Mutational analysis of a nanobody against a LysR-type helix-turn-helix protein

The target is an HTH lysR-type domain-containing protein from Saccharospirillaceae.

Target sequence: MIDLNLYRVFDAVYRERNLTLAGRRLGVSQPAVSNALGRLRSHYNDPLFIRRGREMRPTALAERIVPTVQQALMMLGETLEPGR

Starting nanobody, numbered sequentially rather than by an antibody scheme: QVQLVESGGGLVQAGGSLRLSCAASGRTSSIILMGWFRQAPGKEREFVAAIISSGGSTYYADSVKGRFTISRDNAKNTVYLQMNSLKPEDTAVYYCAALAVIRGSSGKTGLDMYWGQGTQVTVSS

Backbone model:
């Protein structure tokens, strides 16, 4: 099941390039970030982010969807509630 | 890959009600979210309401909470926006939108947002 909160996690990982920092941005634990990313990975059948040294680098697929994800979140951001 | 057609707009007096419809066609199984946005003259397009295809969770802009209700008929691939207690400030062109997983021109997986042509809602005082 894909919900909009998984895309909030995707955006945070994209911006921070680091799962721990993404968790801090969202106010959730790093394991929660990792779990959400895992669900997106299954849906897209793509890693979306690959560890390169100390950072998580986006895959080609992740780069393709980022503009649309960010546009959607920006348009919806003031009305979305945590956890939904 | 997805086409959206709005209907149900019109002129209504303040305090009145309207129901907007948005019918989706094409690759509708790839839609993960549908919703409504609006744009008043001289303003940026703003979010109104959305419904998630999976599970049916709904979201509303603060300005419409308690007055507007979004719903979906999955059998018809149609979402509705019931607008009650309408105010002149609700006057706008209302656009249906869908967020969908798509296959790009190169055959690669992506994500796109699709828009309808818009339907005018005018609320007179």
């Amino acid at each position: 099941m894909i919900d909009l909160n998984l895309y909030r996690v995707f955006d945070a990982v994209y911006r921070e390039r680091n799962l721990t920092l993404a968790g801090r941005r969202l106010g959730v634990s790093q394991p929660a970030v990792s779990n959400a990313l895992g669900r997106l990975r299954s849906h897209y059948n793509d890693p979306l982010f690959i560890r390169r040294g100390r950072e998580m680098r986006p895959t080609a697929l992740a780069e393709r969807i980022v503009p649309t994800v960010q546009q959607a979140l920006m348009m919806l951001g003031e009305t979305l509630e945590p956890g939904r | 890959q997805v086409q959206l057609v709005e209907s149900g707009g019109g002129l209504v007096q303040a305090g009145g009600s309207l129901r907007l419809s948005c019918a989706a066609s094409g690759r509708t199984s790839s839609i993960i979210l549908m919703g409504w946005f609006r744009q008043a003259p001289g303003k940026e397009r703003e979010f109104v309401a959305a419904i998630i295809s999976s599970g049916g969770s709904t979201y509303y802009a603060d300005s419409v909470k308690g007055r507007f209700t979004i719903s979906r008929d999955n059998a018809k691939n149609t979402v509705y926006l019931q607008m009650n207690s309408l105010k002149p400030e609700d006057t706008a062109v209302y656009y249906c939108a869908a967020l969908a997983v798509i296959r790009g021109s190169s055959g690669k997986t992506g994500l796109d947002m699709y828009w309808g042509q818009g339907t005018q809602v005018t609320v007179s005082s």

All structures and outcomes described here are computed predictions, and none has been measured.

The first variant combines T109L and D112A in the binder's CDR3 loop, and it ranks lower than the starting design. Originally, Thr109 rests against target Tyr44 and Leu61 and forms a backbone hydrogen bond to target Arg64, while Asp112 only grazes target Thr68. The variant cannot be placed reliably on the target, and the effects of its mutations cannot be separated. The starting sequence remains the working design, on which further mutations are made.

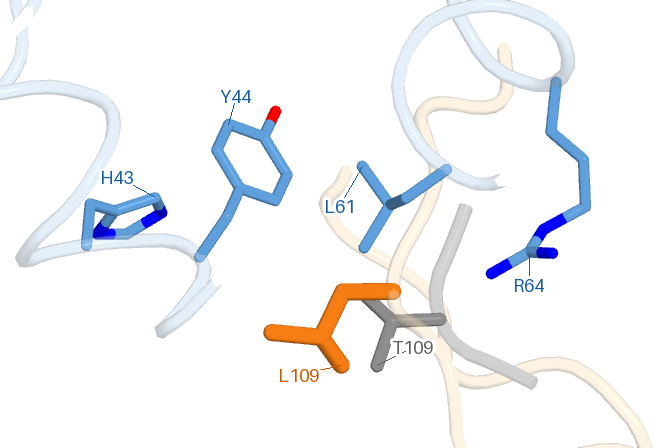
T109L overlaid on the earlier pose, with the old side chain in gray, the new one in orange, and target His43, Tyr44, Leu61 and Arg64 in blue. Here and below, any dashes link polar atoms that lie close in one sampled model; the discussion ignores those that don't recur across predictions.

T109E, at the same position, also ranks lower. Glutamate could in principle pair with target Arg64, but no dependable binding geometry emerges. A plausible reading is that a charged group is poorly accommodated where threonine lay against target Tyr44 and Leu61.

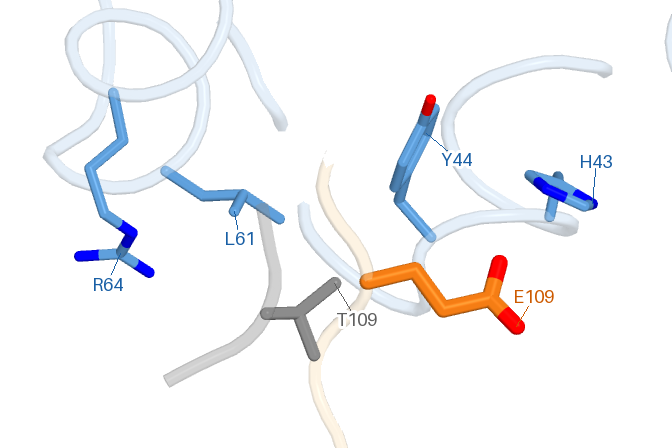
T109E beside target His43, Tyr44, Leu61 and Arg64.

The CDR3 pair V101T and T109P gives a large predicted gain. Binder Val101 lay against target Tyr44, whereas the similarly sized, hydroxyl-bearing Thr101 lies against target His43. Pro109 keeps its predecessor's contact with target Tyr44 but not those with Leu61 and Arg64. Elsewhere, binder Leu111 reaches target Val69, and binder Lys108 stops pressing against the like-charged target Arg64. Proline may stiffen the loop in a useful shape, although this variant cannot apportion the credit. Both mutations enter the working design.

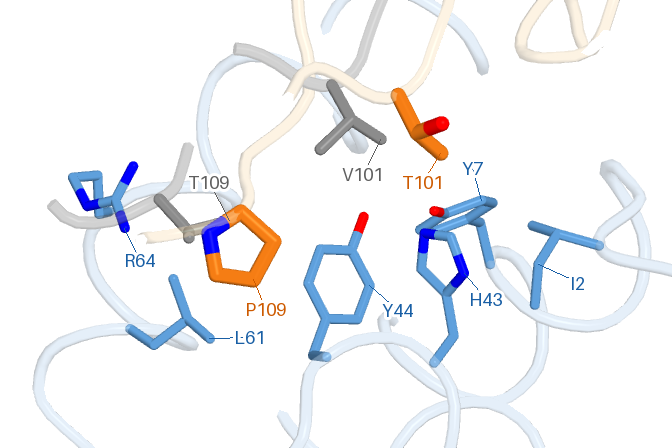
V101T and T109P with target Ile2, Tyr7, His43, Tyr44, Leu61 and Arg64.

With I52G, in CDR2, predicted binding is reduced. Isoleucine made a hydrophobic contact with target Leu4, and glycine makes no persistent contact. The cost could come from the lost packing or from the extra backbone freedom that glycine allows.

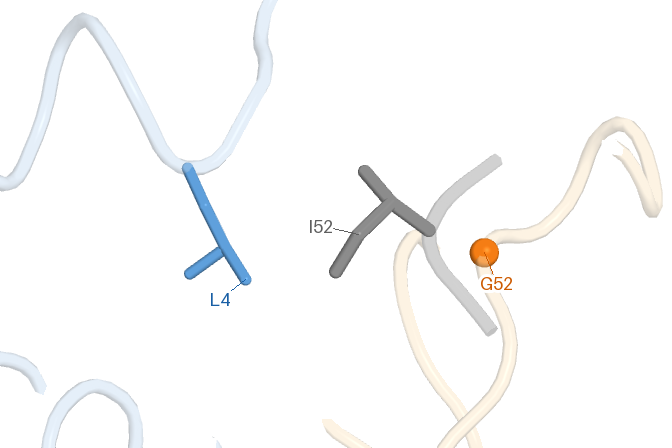
I52G next to target Leu4.

Combining L33T in CDR1 with A50R in CDR2 produces a large predicted loss. Binder Leu33 was nestled against target Leu4, and Ala50 lightly brushed target Leu76, but the variant has no well-defined position on the target. Either shrinking the leucine or bringing a long, charged arginine to this nonpolar surface could be responsible.

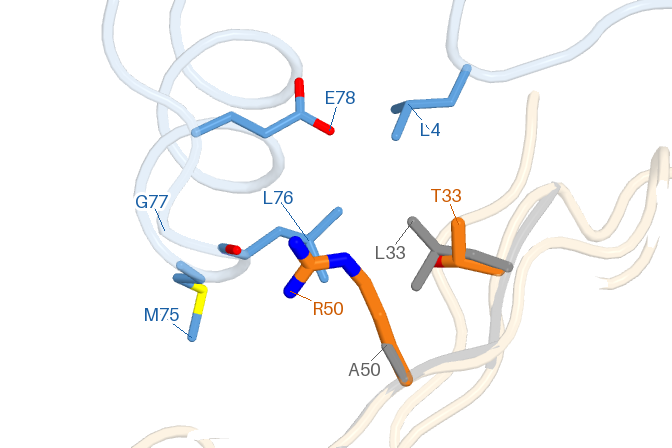
L33T and A50R overlaid on the earlier pose, near target Leu4, Met75, Leu76 and Glu78.

A variant carrying T101I and G110W, both in CDR3, ranks far lower. Thr101 had contacted target His43, and Gly110 had sat just within reach of target Tyr44 and Ile65. No reliable complex is predicted afterwards. Isoleucine removes a hydroxyl, and tryptophan adds bulk where the loop may need glycine's compactness, but neither effect is isolated here.

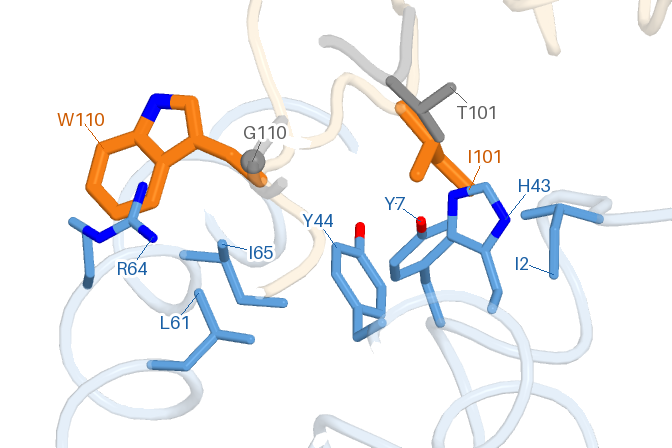
T101I and G110W overlaid on the earlier pose, near target Tyr7, His43, Tyr44 and Ile65.

The CDR2 mutation Y59K reduces predicted binding. Tyr59 has no persistent target contact at this stage, whereas lysine forms a salt bridge with target Glu78, so the contacts do not explain the result. In general, an exposed ion pair can contribute little, because both charges are already well solvated by water.

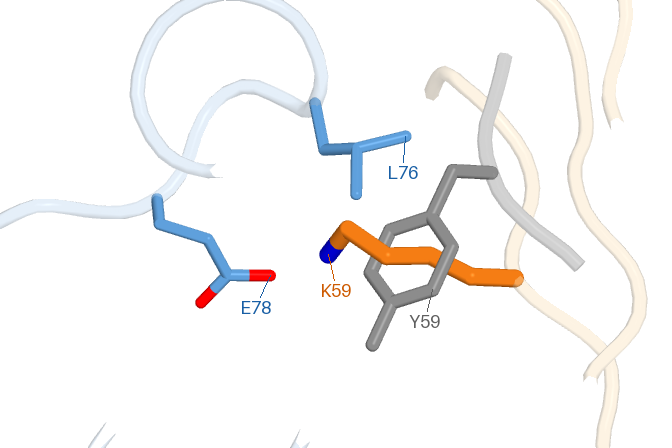
Y59K with target Leu76 and Glu78.

With I52D, in CDR2, predicted binding is improved. Aspartate gives up isoleucine's contact with target Leu4 and finds no lasting partner of its own. Elsewhere, binder Tyr59 settles against target Leu76, binder Lys108 returns to target Arg64, and binder Gly110 gains a backbone hydrogen bond to target Tyr44. Binder Met113 and Trp115 lose their respective contacts with target Ala72 and Met75. Since glycine also lost the Leu4 contact and ranked lower, the benefit probably comes from an indirect effect of aspartate on how the loops sit. I52D is carried forward.

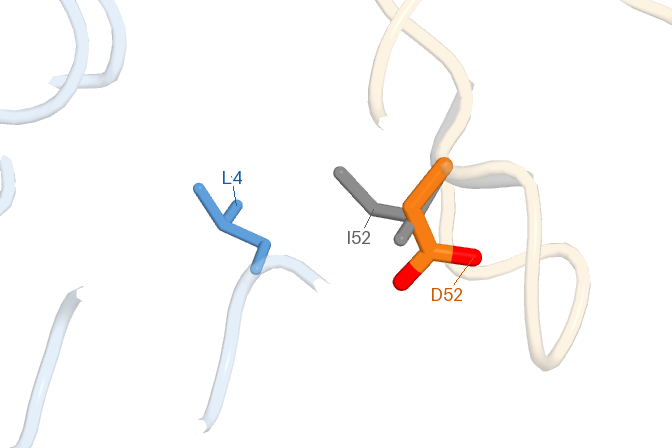
I52D next to target Leu4.

I32M, in CDR1, ranks lower than this new working design. Isoleucine touched target Ile2, Asp3 and Tyr7; methionine exchanges Asp3 for Leu4, and the nanobody shifts. Binder Leu33 gains target Leu4 and Met75, and binder Lys108 forms a salt bridge with target Asp46 while leaving Arg64. However, binder Phe47 parts from target Leu76, and binder Tyr59 loses a hydrogen bond to target Arg8. The stiffer, branched isoleucine may hold a more favorable overall orientation.

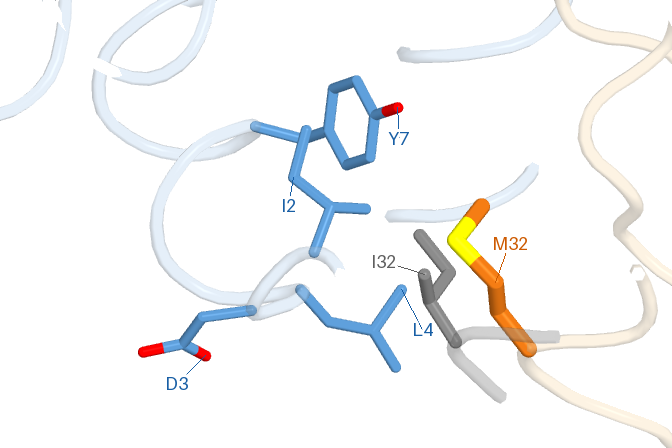
I32M among target Ile2, Asp3, Leu4 and Tyr7.

S54D, in CDR2, brings a large predicted loss. Serine sat against target Asp3, whereas aspartate keeps no stable contact, which suggests repulsion between the carboxylates. Binder Tyr59 loses target Leu76, and binder Gly110 loses its bond to target Tyr44. Renewed contacts from binder Leu111, Met113 and Trp115 to target Thr68, Ala72 and Met75 evidently do not compensate.

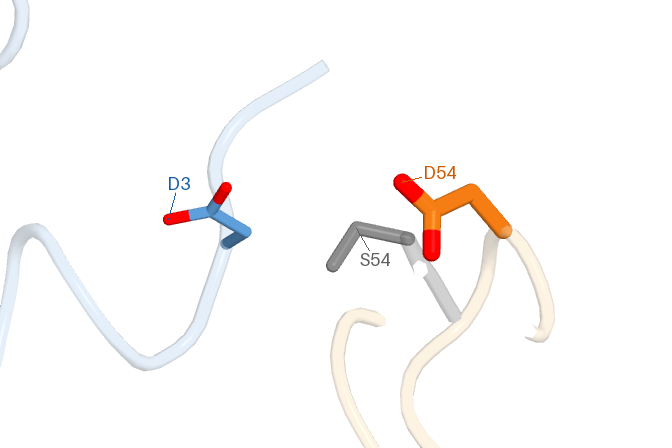
S54D next to target Asp3.

The CDR3 variant A100V ranks higher. Neither alanine nor valine contacts the target consistently, but the neighboring binder Thr101 gains hydrogen bonds to target Tyr7, His43 and Tyr44. Binder Lys108 also moves away from the positive charge of target Arg64, and binder Pro109 loses a contact with target Leu61. Valine may act by shaping the loop so that Thr101 faces its partners. A100V joins the working design.

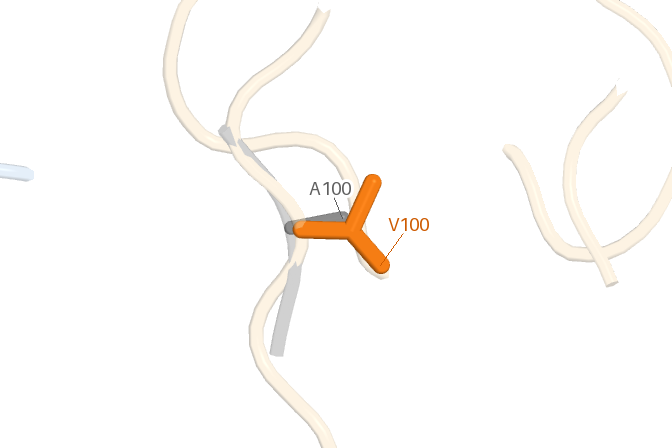
A100V, with no target residue close enough to be drawn.

Together, L33N in CDR1 and G104K in CDR3 greatly reduce predicted binding. In the working design, Leu33 lies against target Leu76 and Gly104 shares a backbone-to-backbone hydrogen bond with target His43. The variant has no trustworthy placement. A polar amide may suit the leucine contact poorly, or lysine may distort the loop at the glycine.

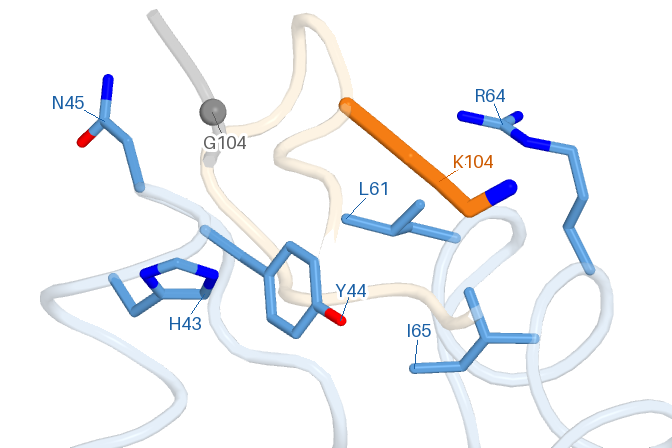
G104K overlaid on the earlier pose, near target His43, Tyr44, Asn45 and Arg64.

P109L, in CDR3, ranks far lower. Proline rested on target Tyr44, with a backbone hydrogen bond to target Arg64, and the leucine variant yields no dependable complex. Because leucine is also nonpolar, hydrophobicity alone seems insufficient here. Compact shape or backbone restraint probably matters.

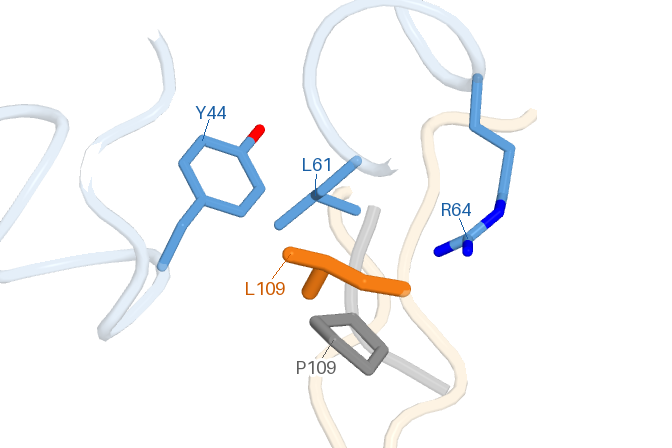
P109L beside target Tyr44, Leu61 and Arg64.

Pairing L33S in CDR1 with G104W in CDR3 leads to a large predicted loss. The nanobody adopts a different pose, in which Ser33 only skims target Met75, replacing leucine's contact with target Leu76. Trp104 lies against target Leu6, Tyr7, His43 and Tyr44 but lacks glycine's backbone bond to His43. Extensive contact by one large residue thus need not improve the whole interface, although either mutation could cause the loss.

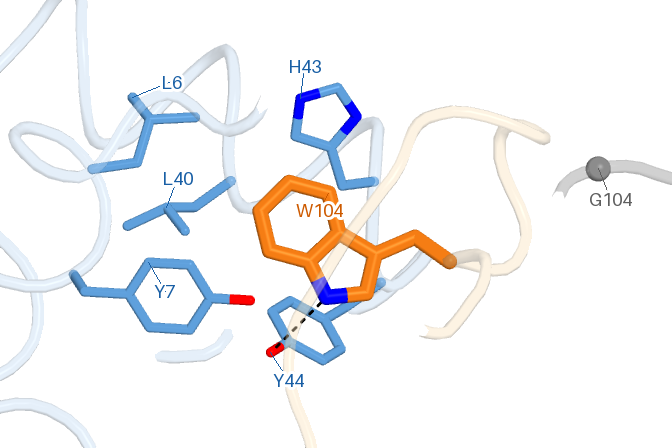
G104W with the old binder overlaid on the new pose, among target Leu6, Tyr7, Leu40, His43 and Tyr44.

T101S, in CDR3, leaves predicted binding essentially unchanged. Serine preserves the hydrogen bonds to target Tyr7, His43 and Tyr44, while its packing moves from target Ile2 and His43 to Tyr7. Threonine's methyl group therefore appears dispensable. The working design keeps Thr101.

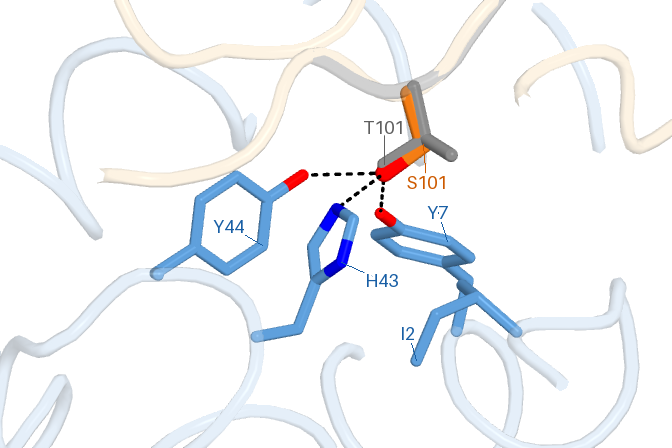
T101S among target Ile2, Tyr7, His43 and Tyr44.

T101V, which restores the starting residue, ranks far lower. Valine fits against target Tyr7, His43 and Tyr44, and binder Pro109 regains target Leu61, but the hydrogen bonds from binder position 101 disappear. Valine has nearly the shape of threonine, with a methyl in place of the hydroxyl. Read alongside the serine variant, this points to the hydroxyl as the important feature.

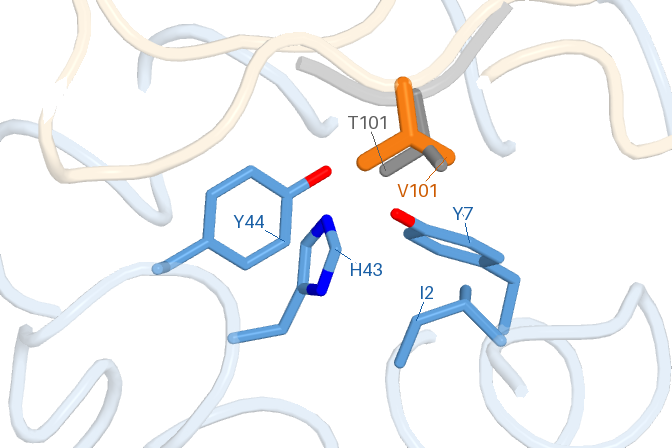
T101V among target Ile2, Tyr7, His43 and Tyr44.

With L33D alone, in CDR1, predicted binding is greatly reduced. Leucine had contacted target Leu76, and the aspartate variant cannot be positioned with confidence. Stripping water from a carboxylate to meet a hydrocarbon surface is costly, which may explain the result. The paired variants with threonine, asparagine or serine here are consistent with a need for a sizable nonpolar residue.

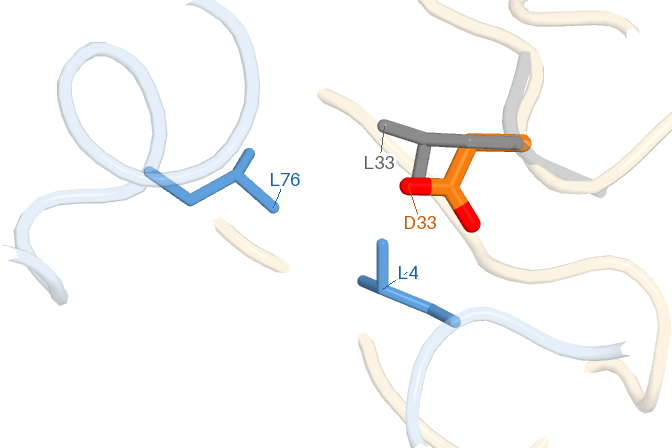
L33D overlaid on the earlier pose, near target Leu4 and Leu76.

Y59I, in CDR2, causes a large predicted loss. Tyr59 now hydrogen-bonds to target Arg8 and leans on target Leu76, whereas the isoleucine variant has no reliable binding geometry. Like the lysine tried earlier, isoleucine lacks the aromatic ring and terminal hydroxyl that seem to suit this partly polar site.

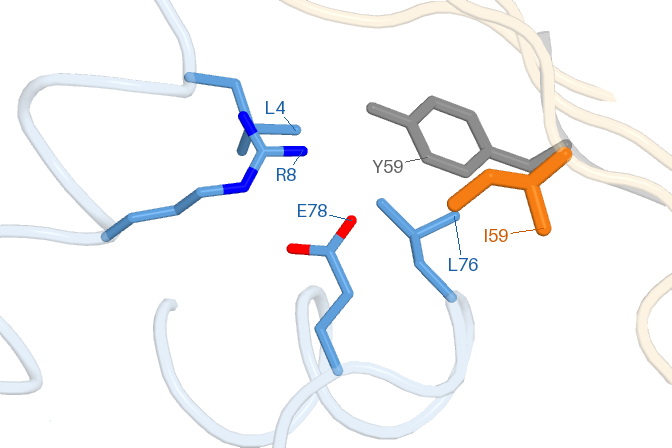
Y59I overlaid on the earlier pose, near target Leu4, Arg8, Leu76 and Glu78.

The CDR3 variant P109D ranks far lower. Proline's packing against target Tyr44 and backbone bond to target Arg64 give way to an uncertain placement. As with glutamate, the nearby arginine does not appear to make an acid acceptable, and the restraint of the proline ring is lost as well.

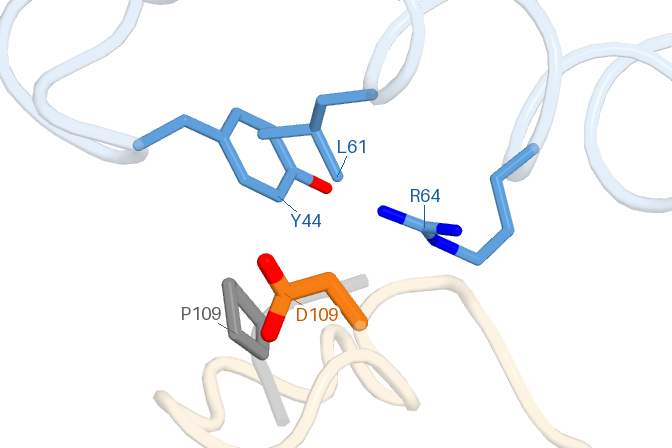
P109D beside target Tyr44, Leu61 and Arg64.

The best design overall carries I52D, A100V, V101T and T109P. It ranks far higher than the starting nanobody, and its interface is predicted with confidence.

Final sequence: QVQLVESGGGLVQAGGSLRLSCAASGRTSSIILMGWFRQAPGKEREFVAAIDSSGGSTYYADSVKGRFTISRDNAKNTVYLQMNSLKPEDTAVYYCAALVTIRGSSGKPGLDMYWGQGTQVTVSS

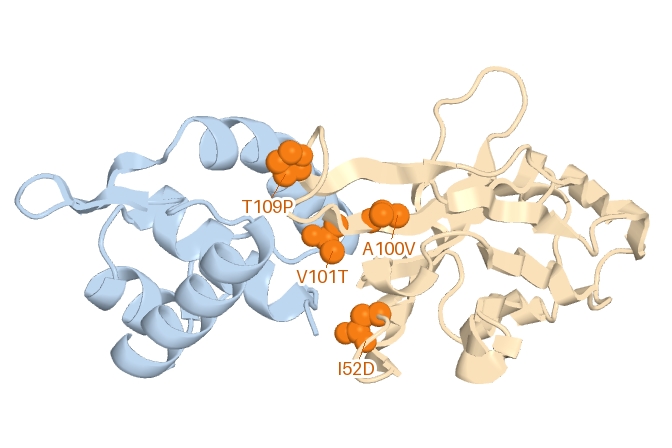
The final complex, with the target in pale blue, the binder in pale orange, and side chains that differ from the start as orange spheres.

The predictions favor a binder whose CDR3 makes precise polar contacts around target Tyr7, His43 and Tyr44. Binder position 101 needs a small hydroxyl-bearing side chain, either threonine or serine. Proline is the preferred residue among those tried at binder position 109, while binder Gly104 and Gly110 supply backbone hydrogen bonds, although these glycines were replaced only alongside other mutations. Binder Val100 and Asp52 appear to help indirectly, without lasting target contacts.

The rest of the modelled interface is largely nonpolar. It favors binder Ile32 against target Ile2, Asp3 and Tyr7, binder Leu33 against target Leu76, and binder Tyr59 spanning target Leu76 and Arg8. Binder Leu111 lies among target Tyr7, Ile65, Thr68 and Val69, and the nanobody's framework residues Phe37 and Phe47 cover target Met75 and Leu76, though no variant tests these binder positions.

The predictions disfavor binder mutations that remove the hydroxyl at 101, put an acid or leucine at 109, make 33 polar, replace Tyr59 with lysine or isoleucine, or place aspartate at 54 beside target Asp3. Glycine at 52 and methionine at 32 also rank lower. A new salt bridge or a bulkier side chain is not in itself enough to improve predicted binding to this target.